Target sequence: MEKTEYIFDFERLEVYQKSLEFLLSIYRITRPLPREYQFSLADQLRRAGLSILNNLAEGSGKLSKKEKAQFYKTSLNSARECVPMLTVLVREKQIVEGTHQTMREEVVHIANMLGRLIAALE

Starting binder sequence: SDADEDIEELIRLLLRLRFARPAGEASASDEARRAFRRAERIIRRLARDPENKEHAEQQVRLFLPPGSPAARALLEVARSS

Predicted complex (target, then binder):
Amino acid sequence: MEKTEYIFDFERLEVYQKSLEFLLSIYRITRPLPREYQFSLADQLRRAGLSILNNLAEGSGKLSKKEKAQFYKTSLNSARECVPMLTVLVREKQIVEGTHQTMREEVVHIANMLGRLIAALE
Amino acid sequence: SDADEDIEELIRLLLRLRFARPAGEASASDEARRAFRRAERIIRRLARDPENKEHAEQQVRLFLPPGSPAARALLEVARSS
Repeated sequence: MEKTEYIFDFERLEVYQKSLEFLLSIYRITRPLPREYQFSLADQLRRAGLSILNNLAEGSGKLSKKEKAQFYKTSLNSARECVPMLTVLVREKQIVEGTHQTMREEVVHIANMLGRLIAALE
Repeated sequence: SDADEDIEELIRLLLRLRFARPAGEASASDEARRAFRRAERIIRRLARDPENKEHAEQQVRLFLPPGSPAARALLEVARSS
């Protein structure tokens, strides 16, 4: 018996799917961090990652282009916030160079997709 | 592929619950109920280990509005397991 699942419109967006995978990557790298990071940098990185998705979902539900763009810009700002936090983690030897490179490329890709979404609304 | 996969699936389900909008769509309401039941089962499984229980509780608190009915119910599932 095949189970039919409802899929929200934003779940079909490539940028949402990539942002979800990025968020899961954040959880993978932050779970094992030393306890001193868990309530500071790790928490901040998780919240920034979540904010990307929340603002994509909120924006996709708006009817006006102006409101959509406002939410997508907030999503873009949240994606940009992840960059320095990932840099700190690699400089503190908490993630390896390869992981940092991969996640940075994910953020750049997400940011570019968000930029195109915002531009299309203008 | 065990607790990590459960945490990842829980995050996906919590996002669905966070954005569940039942207005005008019966299938969205059904999906929210199914997502809740799946999250409940995953949390019970994770709660068998104290460290995984803590992680599950952290995800519920992060992804769902504080004090929401879904958040309260799922946190109770974790604590009572």

The target is a bacterial four-helix bundle protein. Its site is a helical face running from Phe10 past Leu50 and Leu24 to Arg28 and Arg31, with a loop carrying Glu5 and Tyr6 alongside. An 81-residue minibinder meets it mainly through helices 1 and 3. All structures and binding changes here come from computer prediction, not from the lab.

Replacements are always in the binder, and each mutant is compared with the working design, the best so far.

## Mutant 1

Q: Arg16 forms salt bridges with target Glu5 and Glu11. Does Arg16His raise predicted binding?

A: It doesn't; binding is flat. His16 makes no lasting contact, so these bridges may contribute little here.

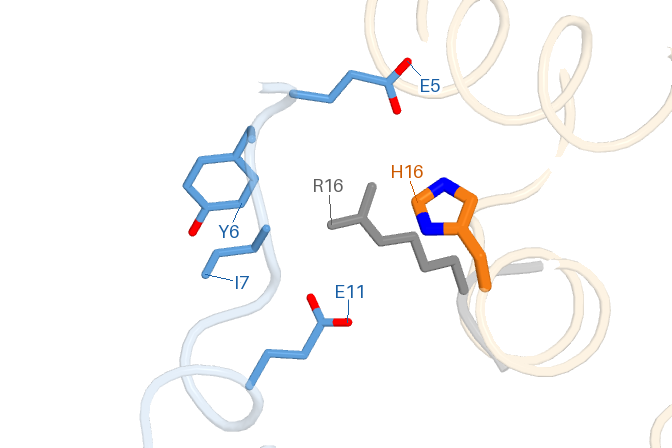
Arg16His near target Glu5 and Glu11, with the old side chain gray, the new orange and target residues blue. Each close-up shows one of several predicted models, with close polar atoms joined by dashes; only those that persist from model to model count as bonds in the text.

## Mutant 2

Q: Phe19 lies against target Phe10, Asn54 and Ala57, while Glu25 grazes target Tyr6. What is the predicted effect of Phe19Arg with Glu25Asp?

A: Negative. No reliable binding arrangement emerges. Putting a charge against a largely nonpolar patch is one plausible cause.

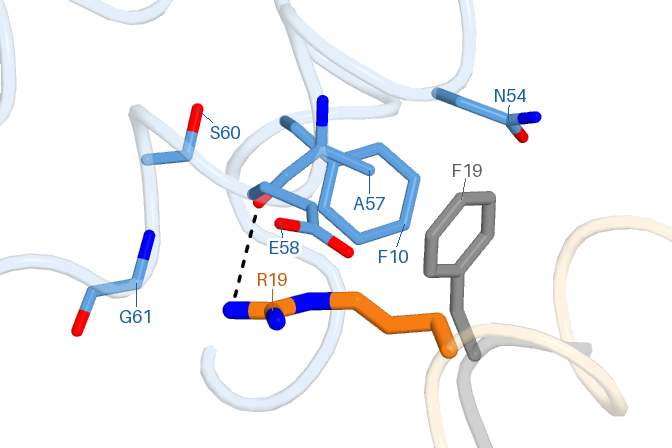
Phe19Arg near target Phe10, Asn54 and Ala57.

## Mutant 3

Q: Glu8 touches target Leu24 and pairs with Arg28, Phe19 covers target Phe10, and Ala28 has no steady partner. Are Glu8Arg, Phe19Leu and Ala28Met likely to reinforce the interaction?

A: No, they likely undermine it, and the binder's placement becomes uncertain. Arg8 could repel target Arg28, and leucine offers less surface than phenylalanine.

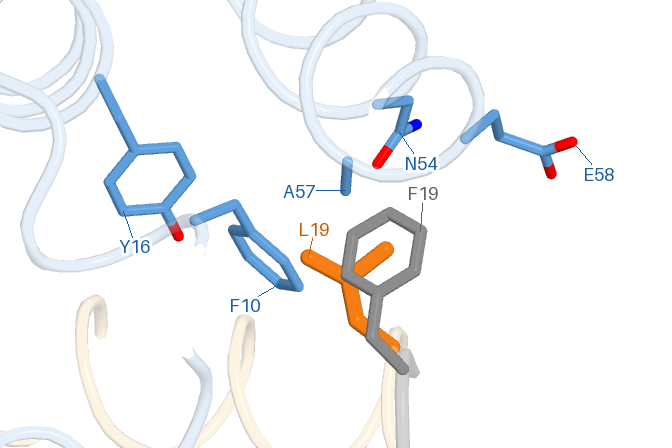
Phe19Leu near target Phe10, Tyr16 and Ala57.

## Mutant 4

Q: Phe63, in helix 3, rests on target Leu23, Tyr27 and Leu50. Does Phe63Tyr raise predicted binding?

A: It does, greatly, and this becomes the working design. Tyr63 keeps both leucines but loses Tyr27, while binder Arg18 shifts its packing from target Asn54 to Leu50. These contacts don't explain so large a gain.

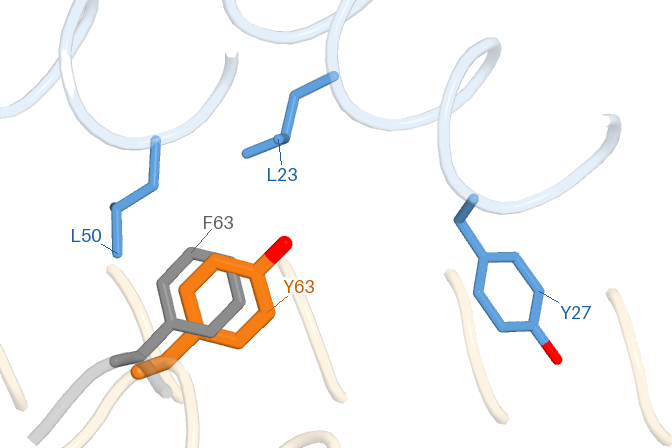
Phe63Tyr beside target Leu23, Tyr27 and Leu50.

## Mutant 5

Q: His55, in helix 3, leans on target Arg31. What is the predicted effect of His55Phe?

A: Neutral. Phe55 also reaches target Tyr27 and Arg46, but binder Ile7 loses Tyr27 and binder Tyr63 loses Leu23. Gains and losses may cancel.

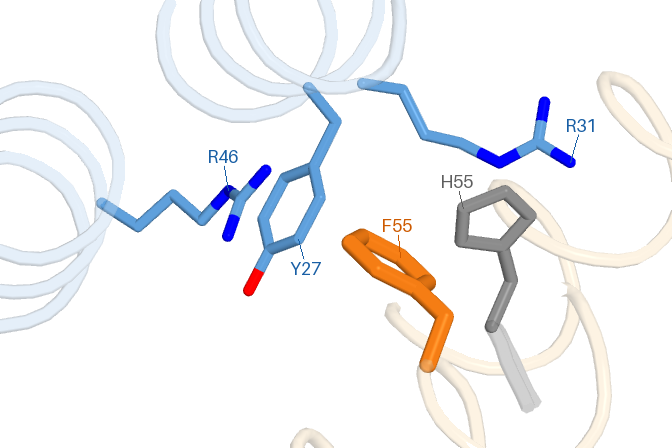
His55Phe beside target Tyr27, Arg31 and Arg46.

## Mutant 6

Q: Glu8 contacts target Leu24 and Arg28, Glu31 in helix 2 sits close to target Glu5, and Tyr63 touches target Leu23 and Leu50. Are Glu8Asp, Glu31Ser and Tyr63Phe likely to reinforce the interaction?

A: Yes, likely so, and all three enter the working design. Asp8 keeps the Arg28 salt bridge, Ser31 hydrogen-bonds to Glu5, and Phe63 regains Tyr27. Trading like-charge repulsion for a hydrogen bond may help, though no replacement can be credited alone.

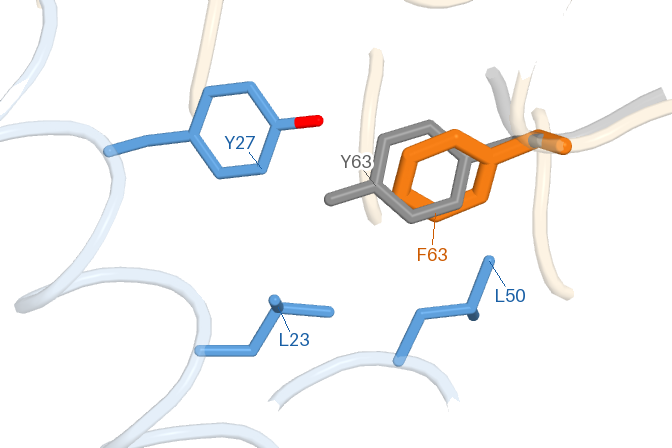
Tyr63Phe beside target Leu23, Tyr27 and Leu50.

## Mutant 7

Q: Asp4 pairs with target Arg31, His55 leans on that arginine, and Ile11 nestles among target Leu23, Leu24 and Tyr27. Do Asp4Tyr, Ile11Phe and His55Glu raise predicted binding?

A: They don't; they lower it sharply, leaving no trustworthy complex. A ring at position 11 may crowd the interface, and Tyr4 cannot form a salt bridge.

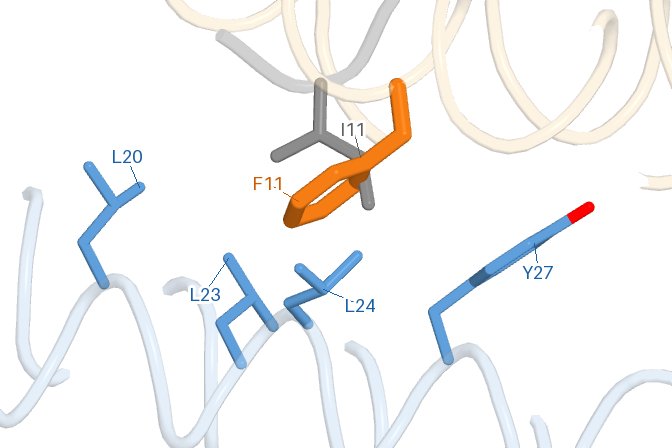
Ile11Phe near target Leu23, Leu24 and Tyr27.

## Mutant 8

Q: In helix 1, Glu5 only brushes target Arg28, and Ala20 only brushes target Phe8. What is the predicted effect of Glu5Met with Ala20Arg?

A: Strongly negative, with no settled placement. Such light contacts don't explain it, though the pair does make the binder more positive against an arginine-rich site.

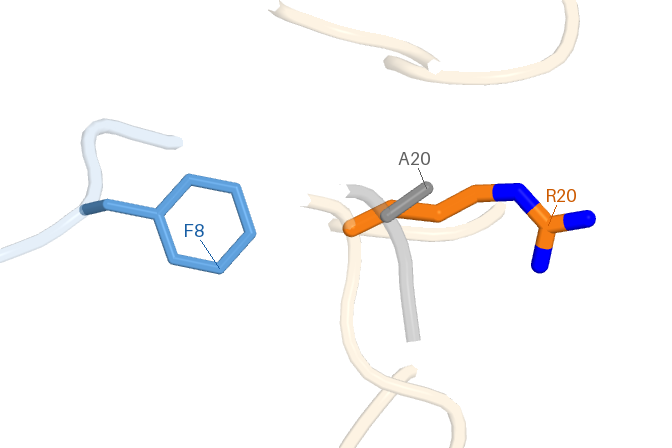
Ala20Arg near target Phe8.

## Mutant 9

Q: Glu25, in a binder loop, touches target Tyr6. Is Glu25Arg likely to reinforce the interaction?

A: No, it is likely left as is. Arg25 touches Tyr6 too, suggesting that charge matters little here.

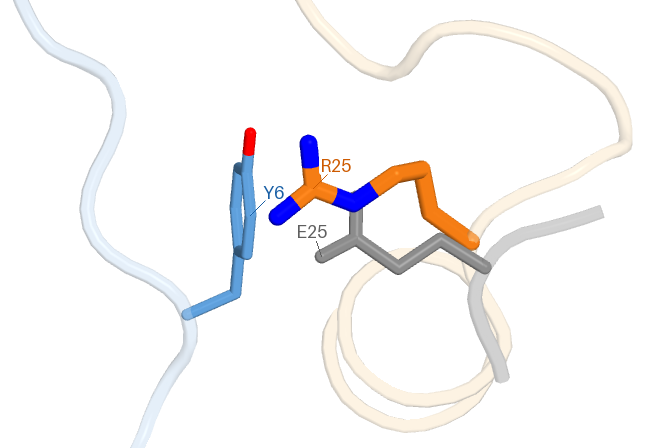
Glu25Arg beside target Tyr6.

## Mutant 10

Q: His55 still rests on target Arg31. Does His55Asp raise predicted binding?

A: It doesn't; it lowers it. Asp55 does form a salt bridge with Arg31, but binder Leu62 loses target Arg46. Since phenylalanine is tolerated at 55, a ring's packing may be worth more than an exposed charge pair.

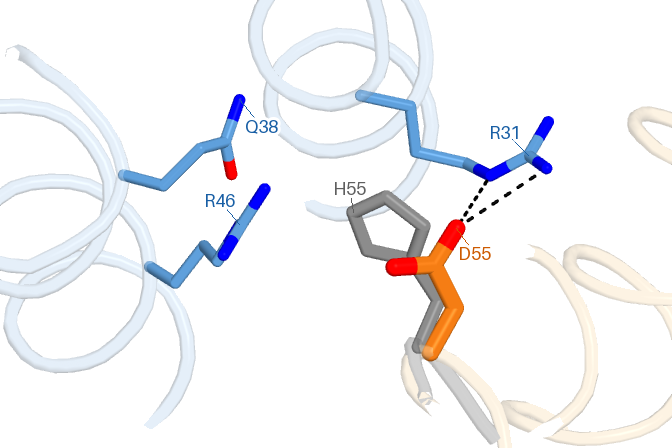
His55Asp near target Arg31, Gln38 and Arg46.

## Mutant 11

Q: Ile7 contacts target Tyr27 and Arg31, while Phe19 spans target Phe8, Phe10, Asn54 and Ala57. What is the predicted effect of Ile7Ala with Phe19Ile?

A: Strongly negative. Ala7 scarcely reaches Arg31, and Ile19 picks up target Glu11 but loses Asn54 and Ala57. Both smaller side chains probably leave gaps.

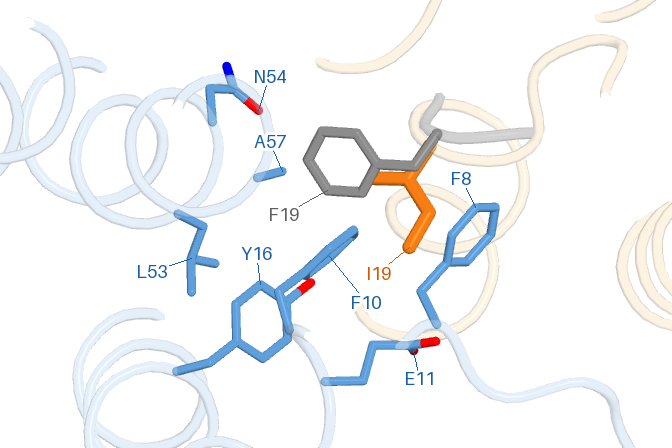
Phe19Ile near target Phe8, Phe10, Asn54 and Ala57.

## Mutant 12

Q: Arg12 grazes target Leu24, while Arg16 pairs with target Glu11 and hydrogen-bonds to the Tyr6 backbone. Are Arg12Gly and Arg16Ile likely to reinforce the interaction?

A: No, they likely undermine it severely, and no dependable arrangement is found. Histidine was tolerated at 16, so the lost bonds may matter less than glycine loosening helix 1.

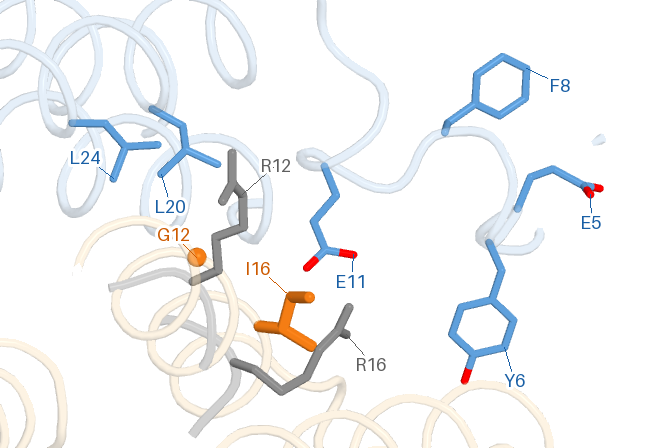
Arg16Ile and Arg12Gly near target Tyr6, Glu11 and Leu24.

## Mutant 13

Q: Ile11, Gln59 and Phe63 all touch target Tyr27, and Ile11 and Phe63 also share target Leu23. Do Ile11Met, Gln59Glu and Phe63His raise predicted binding?

A: They don't; it falls steeply, and the binder has no clear position. A charge and a polar ring probably suit this greasy patch poorly.

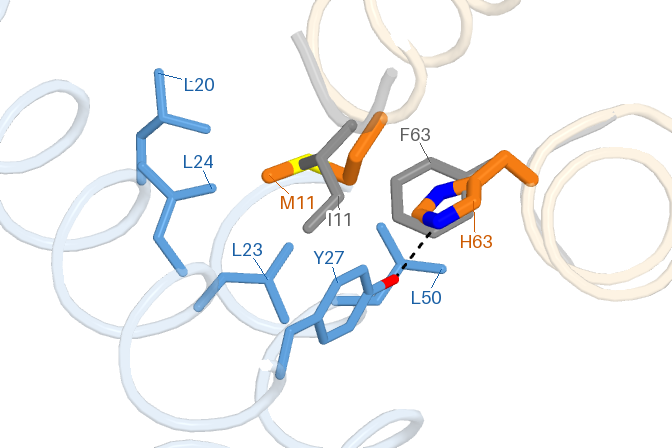
Ile11Met and Phe63His near target Leu23, Tyr27 and Leu50.

## Mutant 14

Q: Asp8 touches target Leu24 and pairs with Arg28, while Phe19 covers the patch around target Phe10. What is the predicted effect of Asp8Glu with Phe19Thr?

A: Strongly negative. Glu8 keeps the salt bridge but loses Leu24, and Thr19 retains only Phe10. Earlier working designs carried Glu8, so the missing ring is the likelier cause.

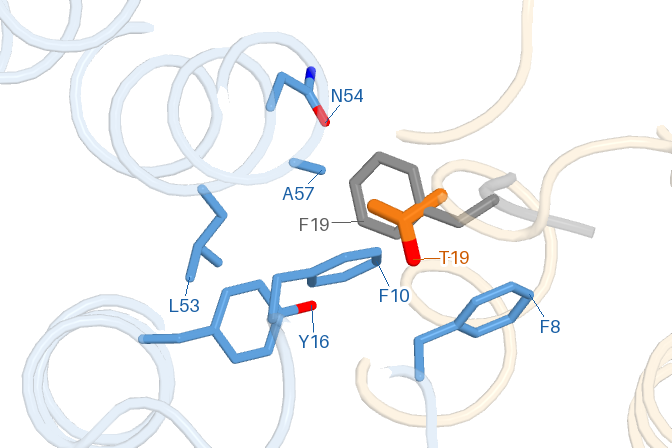
Phe19Thr near target Phe8, Phe10 and Ala57.

## Mutant 15

Q: Asp4 and Asp8 pair with target Arg31 and Arg28, respectively. Are Asp4Gln and Asp8Tyr likely to reinforce the interaction?

A: No, they likely weaken it greatly, and the modelled complex is unreliable. Removing both acids presumably leaves these arginines short of countercharge.

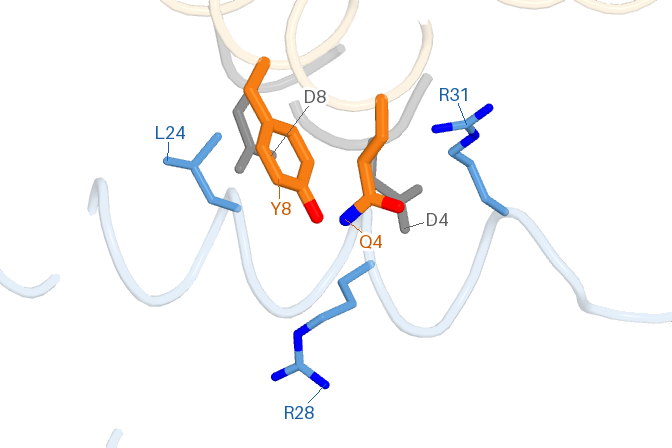
Asp8Tyr and Asp4Gln near target Leu24, Arg28 and Arg31.

## Mutant 16

Q: In helix 1, Ala3 grazes target Arg31 and Pro22 has no steady partner. Do Ala3Glu and Pro22Lys raise predicted binding?

A: They do, and both join the working design. Lys22 forms a salt bridge with target Glu58, Glu3 makes no lasting contact, and binder Asp4 loses its bridge to target Arg31. The new charge pair may help, as may removing a helical proline, but neither replacement is tested alone.

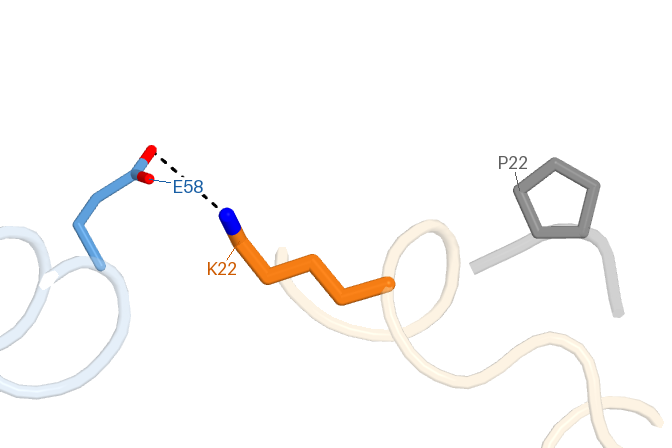
Pro22Lys beside target Glu58, with the old binder laid onto the new pose.

## Mutant 17

Q: Leu15 rests on target Leu53, Glu25 brushes target Tyr6, and Leu62 lies against target Arg47 and Leu50. What is the predicted effect of Leu15Gln, Glu25Gln and Leu62Met?

A: Strongly negative. Yet Gln15 adds hydrogen bonds to target Tyr16 and Asn54, Gln25 touches Tyr6, and Met62 adds target Arg46. Meanwhile, binder Ile11 loses target Leu23, and binder Phe19 loses Tyr16. Burying a polar amide at 15 may cost more than its bonds repay.

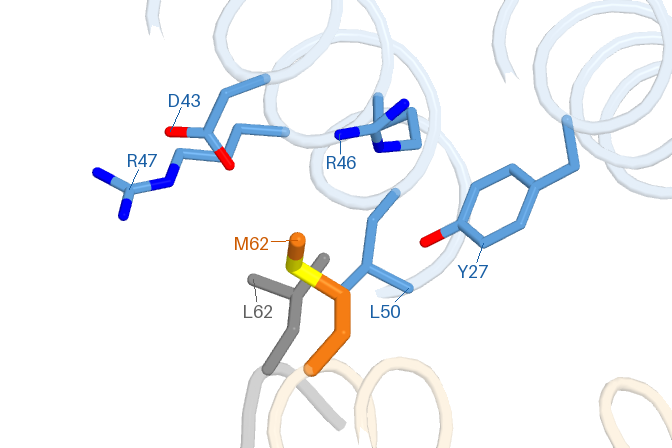
Leu62Met beside target Arg46, Arg47 and Leu50.

## Mutant 18

Q: Phe19 contacts target Phe8, Phe10, Tyr16, Asn54 and Ala57, while Lys53 and Pro65 have no steady partners. Are Phe19Ile, Lys53Arg and Pro65Ala likely to reinforce the interaction?

A: No, they likely undermine it severely. Ile19 keeps only the two phenylalanines, and Arg53 and Ala65 stay out of contact. Binder Leu15 and Phe63 also lose packing. The ring at 19 again looks important, though the other replacements could affect the fold.

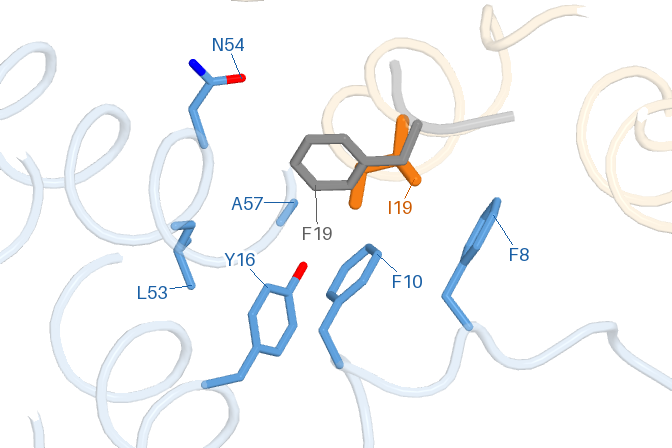
Phe19Ile near target Phe8, Phe10, Tyr16 and Ala57.

## The final design

Mutant 16 is the best overall: SDEDEDIDELIRLLLRLRFARKAGEASASDSARRAFRRAERIIRRLARDPENKEHAEQQVRLFLPPGSPAARALLEVARSS

It differs from the start by Ala3Glu, Glu8Asp, Pro22Lys and Glu31Ser. Its interface is confidently modelled, and its predicted binding is far better.

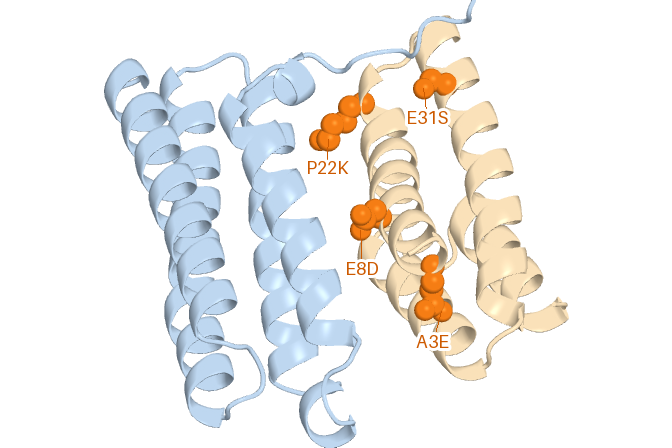
The final complex, with the target pale blue, the binder pale orange and side chains that differ from the start as orange spheres.

## What this target wants

The predictions favor a nonpolar center: binder Ile11 and an aromatic residue at 63 over the target's Leu23 and Tyr27 patch, Leu15 on target Leu53, and Leu62 on target Leu50. Both tyrosine and phenylalanine serve at 63. They also favor Phe19 against target Phe8, Phe10 and Ala57. Every mutant replacing it fares worse, although each carries other replacements too.

Around the rim, they favor an acid at binder position 8 for target Arg28, serine at 31 for target Glu5, and lysine at 22 for target Glu58. Ile7 and a ring at 55 suit target Arg31, while position 25 looks permissive.

The modelled results argue against shrinking Phe19, putting polar groups into the nonpolar center, placing glycine within helix 1, and stripping the acids that face the target's arginines. An extra salt bridge or hydrogen bond does not by itself ensure better predicted binding.